Interviewer: The target is an ABC transporter substrate-binding protein from Acidithiobacillus: MREIARLTLGPDYTKLEPFQKQVFQELLTQYTAASFTRHFNNGKAAKRIAGVQSLSPTTAAVLTRLQTEGGKRHTLDYVLMRDPNHSWQIVNVVADGVSDLSLKRDKYAAEFAKGGFPRLVTKMRAEITHLAG

The starting nanobody, numbered sequentially along its chain: QVQLQESGGGLVQAGGSLRLSCTTSGLTKYLSDVSWFRQAPGEEREFVGAIRWSGSRTDYADSVKGRFTISRDNAKNTFYLQMNSLKTEDTAVYYCAALLFGNPDDREEYQYWGQGTQVTVSS

Folding the sequences together gives this model.
Amino acid sequence: MREIARLTLGPDYTKLEPFQKQVFQELLTQYTAASFTRHFNNGKAAKRIAGVQSLSPTTAAVLTRLQTEGGKRHTLDYVLMRDPNHSWQIVNVVADGVSDLSLKRDKYAAEFAKGGFPRLVTKMRAEITHLAG
Amino acid sequence: QVQLQESGGGLVQAGGSLRLSCTTSGLTKYLSDVSWFRQAPGEEREFVGAIRWSGSRTDYADSVKGRFTISRDNAKNTFYLQMNSLKTEDTAVYYCAALLFGNPDDREEYQYWGQGTQVTVSS
């Protein structure tokens, strides 16, 4: 979660105090969980691996396809990075061609530019509340 | 898996303008940013500016803000660096770079680099 939080907020992450980083990481976790629950049918979708693409010597995309009970088909490409110890970490998801990391980075950078960390927190909490219901 | 090719470098007088191009090809759908860096002789490669792959945002180093503009031609996967009000300290090899993830201003996070194009600003 720390690496995904750093990647999601980009340069603004370095402007945060340690407590603010912890709050952001917690909010990002809550947002991700709420978004997943709202947009996917709690494990009722059929999912398969369609392939793997090498992006660099340390980075790969795992292409997955899923079909919901309603017959809708979706693509989820997971971007993975291999660290020096040969462990793989997910660093992005490209859902139906849309980069989750890129969307969050743009949205959060805009809110941070408008009113810093307090504005970002307010926006994230509002979004979490909306996704929950 | 991503290829980058710069063009448009050359000699220009101080106060003049120059536009660099960067053409991208390959597996570009996973890119987050395309950026420009520059390297003067004896110096480390330094950040000039970045644009989101989508074109939605640009960021610039303080030394070039207001003088340089990055744009994208969506139809051609081509990115431009428009350089105005050039100064002799802008003399450098300019590199286009593409980022999968990471901080756009950190050269160590970039996975793909062009070969560079020379810009020389004379007084």

Every effect on binding described here is predicted from computed structures, with nothing measured in a laboratory.

Do the binder edits K29->L and S54->L together leave predicted binding intact?

Designer: No, they impair it badly, and no reliable pose emerges. K29 in CDR1 forms a salt bridge with target D77, which leucine cannot do, while S54 in CDR2 only grazes target D106. The lost charge pair is a plausible cause, but the edits aren't separated. The starting design remains our template, the best so far.

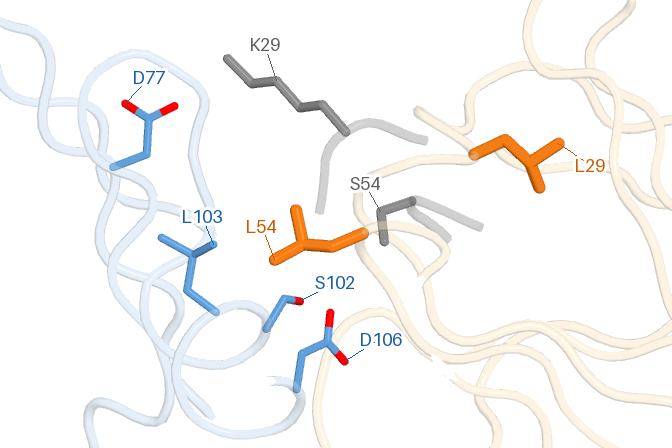
Binder edits K29->L and S54->L laid onto the earlier pose near target D77 and D106, with old side chains gray, new ones orange and target residues blue. Each close-up shows one of several predicted models, with close polar atoms joined by dashes; only those that persist from model to model count as bonds in the text.

Interviewer: Is binding predicted to be better with L100->A and P104->L in CDR3?

Designer: No, far worse, with no convincing pose. L100 rests against target L55 and T59, and P104 against target P11 and R105. Alanine offers less hydrophobic surface and replacing proline may loosen the loop, so either could be responsible.

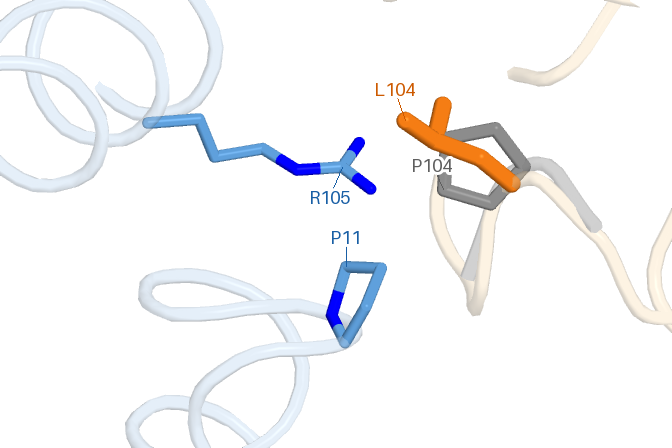
Binder edit P104->L beside target P11 and R105.

Interviewer: Do L27->G and R57->K weaken predicted binding?

Designer: Yes, they do. L27 in CDR1 lies against target Q53 and L55, whereas glycine makes no lasting contact. Binder Y30 also loses its hydrogen bond to target Q53. Position 57 in CDR2 only skims the target with either residue, so I suspect the missing leucine, though this variant can't establish that.

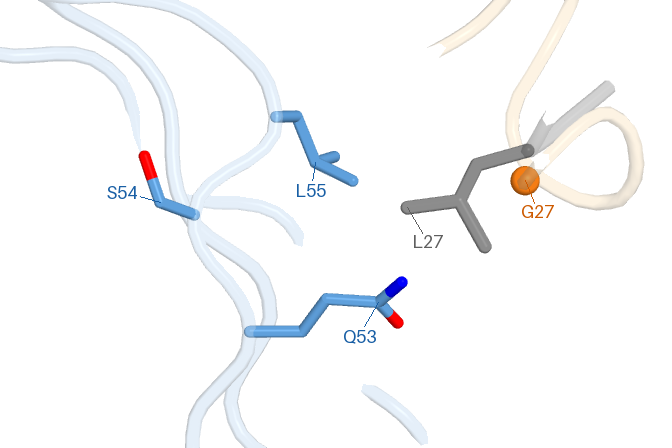
Binder edit L27->G beside target Q53, S54 and L55.

Interviewer: Does G102->I leave modelled binding intact?

Designer: No, it impairs it severely, leaving no dependable pose. This CDR3 glycine only brushes target L7 and R105. A branched side chain may not fit there, or the loop may need a backbone shape that favors glycine.

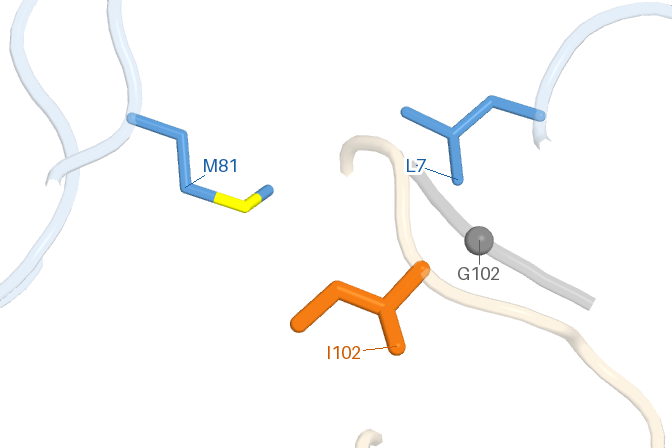
Binder edit G102->I near target L7 and M81.

Interviewer: Is the binder expected to bind better with L100->Q?

Designer: No, much worse, and it finds no clear placement. Glutamine puts a polar amide where leucine meets target L55 and T59. This edit comes alone, so it suggests that the spot needs hydrophobic packing.

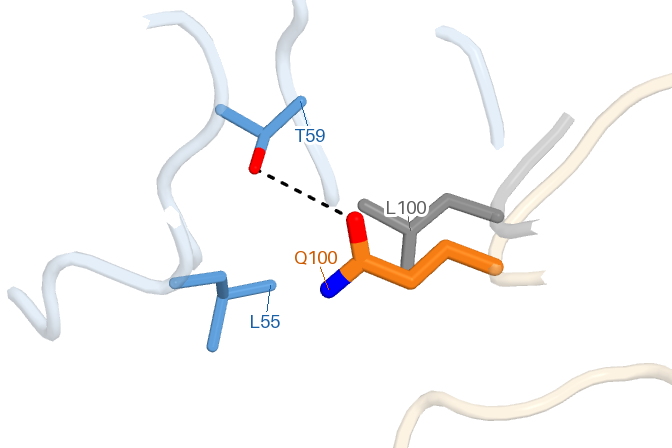
Binder edit L100->Q beside target L55 and T59.

Interviewer: Does Y30->E weaken computed binding?

Designer: Yes, greatly, with no trustworthy pose. This CDR1 tyrosine nestles against target L55, A61, D77, V79 and V94 and hydrogen-bonds to Q53 and D77. Glutamate would bring a negative charge to a largely hydrophobic patch beside an aspartate, probably a poor match on both counts.

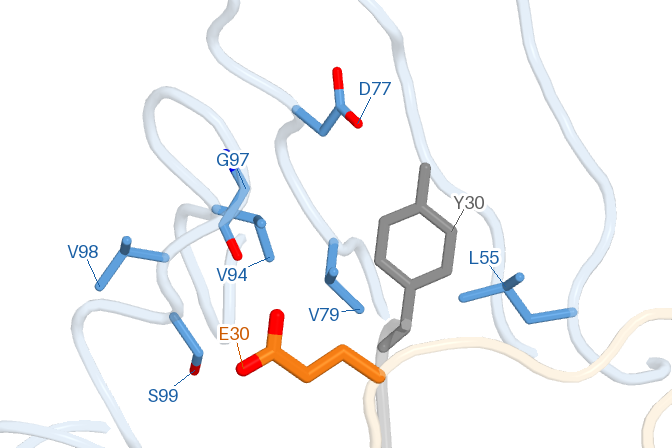
Binder edit Y30->E laid onto the earlier pose near target L55, D77, V79 and V94.

Interviewer: Does P104->E leave predicted binding intact?

Designer: Yes, and it improves it. Proline's packing against target P11 and R105 gives way to a salt bridge with R105, while binder D33 loses its own bridge to that arginine. Glutamate may be the better placed partner, and the loop evidently manages without proline. This variant becomes the template.

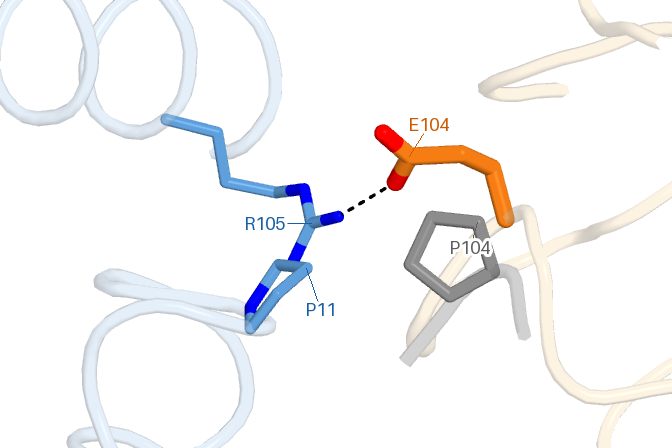
Binder edit P104->E beside target P11 and R105.

Interviewer: Is modelled binding better with S32->L and R57->S?

Designer: Yes, better. S32 in CDR1 has only a glancing contact with target S102 in this template, while leucine settles against both L101 and S102 on that helix. R57, by now salt-bridged to target D106, gives up that bridge as serine. The added packing may outweigh the loss, but neither edit is tested alone. Both join E104 in the template.

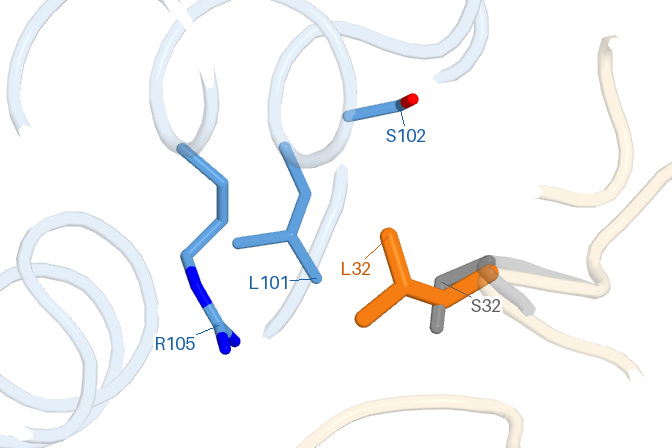
Binder edit S32->L beside target L101, S102 and R105.

Interviewer: Do R52->A and F101->M weaken predicted binding?

Designer: Yes, sharply. R52 in CDR2 pairs with target D106, despite sitting near the like-charged R105, and alanine loses that salt bridge. Methionine keeps the contacts of CDR3's F101 with target L7, M81 and V91 and adds target L101.

Elsewhere, binder L32 and D33 gain contacts with target R105, and binder S54 with D106, while binder L27 leaves target L55. The gains apparently don't compensate, though I can't say whether the lost bridge or the lost ring matters more.

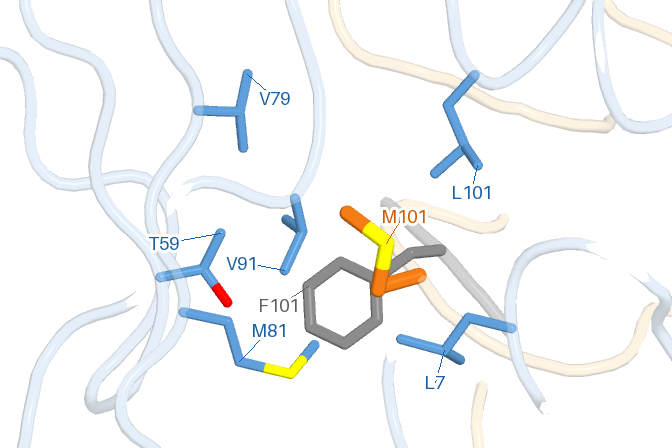
Binder edit F101->M near target L7, M81, V91 and L101.

Interviewer: Does Y112->E leave computed binding intact?

Designer: No, it impairs it heavily, and the pose becomes uncertain. Y112 in CDR3 leans on target L55 and hydrogen-bonds to its backbone. Glutamate's shorter, charged side chain probably can't do either job.

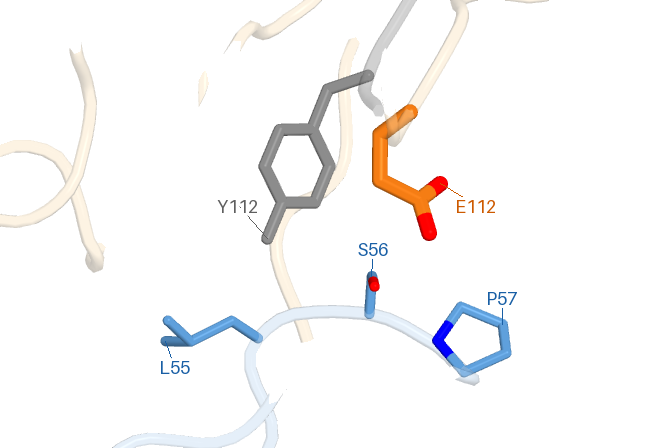
Binder edit Y112->E beside target L55, S56 and P57.

Interviewer: Is binding expected to be better with F101->G and Y112->F?

Designer: No, far worse, without a credible pose. Glycine removes the whole ring that sits against target L7, M81 and V91, and phenylalanine lacks the hydroxyl available to bond with the backbone of target L55. Both losses could matter.

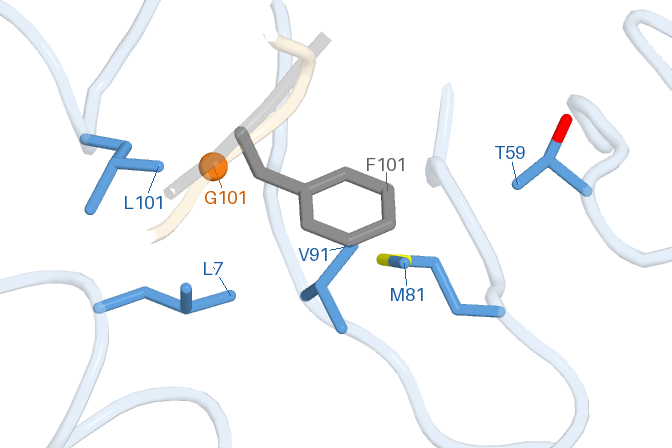
Binder edit F101->G near target L7, M81 and V91.

Interviewer: Do Y30->K and R52->S weaken modelled binding?

Designer: Yes, drastically, and no reliable arrangement appears. Lysine might in principle pair with target D77, but it lacks tyrosine's broad face for the surrounding hydrophobic residues. Serine also forfeits the salt bridge to target D106, so the blame can't be assigned.

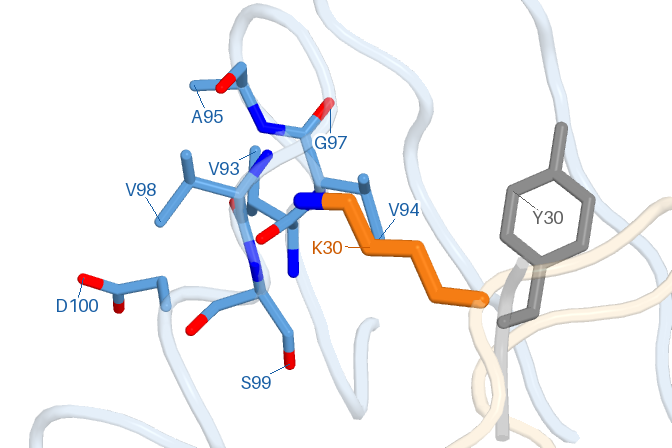
Binder edit Y30->K laid onto the earlier pose near target V93, V94, A95 and D100.

Interviewer: Does Y30->V leave predicted binding intact?

Designer: No, it impairs it, though less than the other variants at this position. Valine keeps only target V79 from tyrosine's contacts and cannot hydrogen-bond to D77. Binder L27 and L100 lose packing too, F101 picks up target T59 and V79, and binder K29 comes near the like-charged target R65. Hydrophobicity alone seems insufficient without tyrosine's reach and hydroxyl.

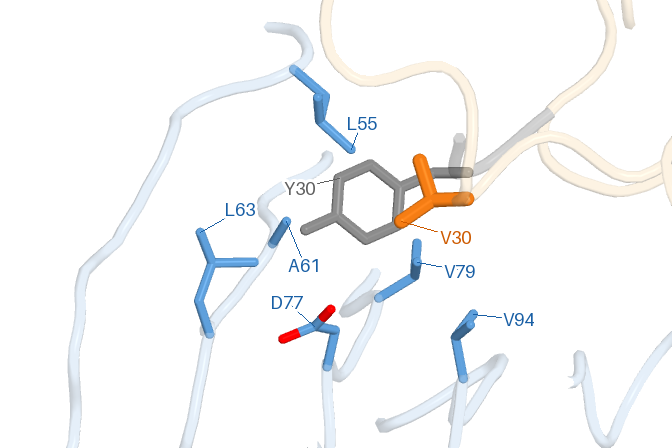
Binder edit Y30->V near target L55, A61, D77, V79 and V94.

Interviewer: Is computed binding better with F101->Y?

Designer: No, about the same. Tyrosine meets the same target residues, L7, M81 and V91, so the ring appears to do the work while the hydroxyl adds nothing evident. The template keeps phenylalanine.

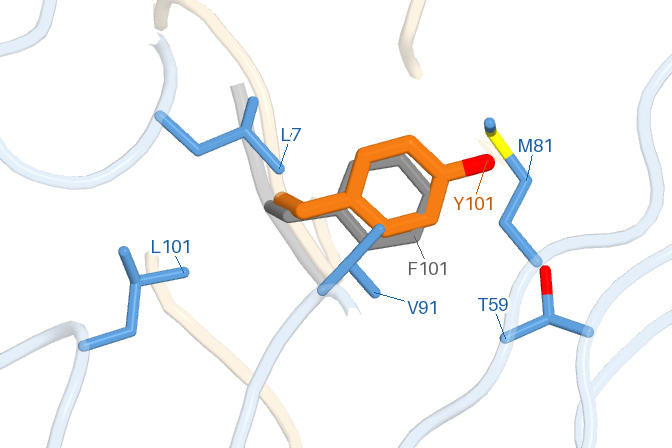
Binder edit F101->Y near target L7, M81 and V91.

Interviewer: Do F101->W and Y112->W weaken predicted binding?

Designer: Yes, by a wide margin. W101 still meets target L7 and M81 but loses V91. W112 stays against target L55 but loses the backbone hydrogen bond. The bulkier rings may fit poorly at one site or both.

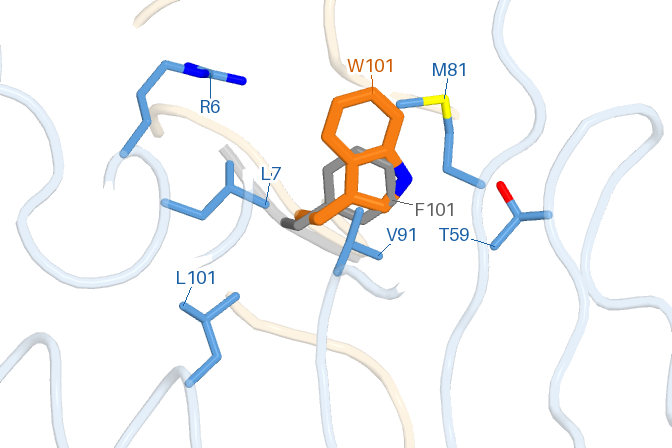
Binder edit F101->W near target L7, M81 and V91.

Interviewer: Does S56->Q leave modelled binding intact?

Designer: Yes, essentially untouched. This CDR2 serine is only just in reach of target D106, and glutamine makes no consistent contact, so little seems to be at stake. The template keeps serine.

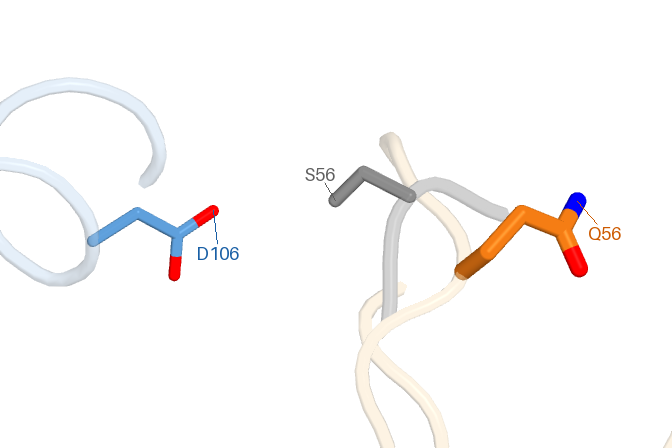
Binder edit S56->Q near target D106.

Interviewer: Which design is best overall?

Designer: The template carrying P104->E, S32->L and R57->S. It is predicted to bind far better than the start, with moderate confidence in the interface.

Its sequence is: QVQLQESGGGLVQAGGSLRLSCTTSGLTKYLLDVSWFRQAPGEEREFVGAIRWSGSSTDYADSVKGRFTISRDNAKNTFYLQMNSLKTEDTAVYYCAALLFGNEDDREEYQYWGQGTQVTVSS

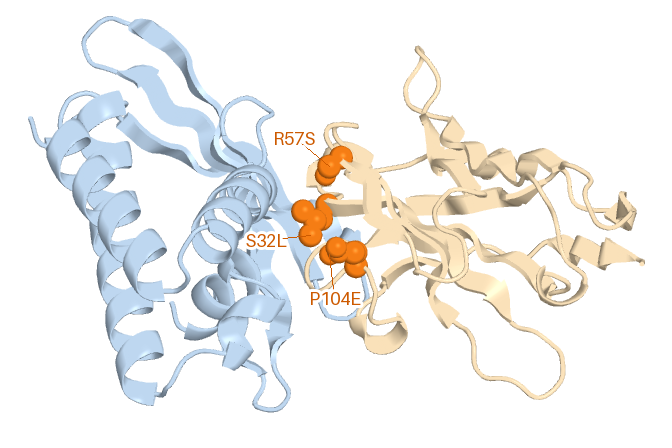
The final complex, with the target pale blue, the binder pale orange and side chains that differ from the start as orange spheres.

Interviewer: What does this target want from a binder?

Designer: The predictions favor hydrophobic cover for its strands. Binder Y30 spans the patch around target V79 and bonds to D77, L27 and L100 lie against target L55, and Y112 adds both packing and a backbone hydrogen bond there. Position 101 suits phenylalanine or tyrosine against target L7, M81 and V91, with glycine beside it at 102.

Around that core, they favor complementary charges: binder K29 for target D77, R52 for D106 and E104 for R105. Leucine at 32 appears to suit the helix at target L101 and S102, although that evidence, like the evidence for L27, K29 and R52, comes from paired edits.

They disfavor glutamate at 30 or 112, a small side chain at 30, a polar amide at 100, bulk at 102, and tryptophans at 101 and 112 together.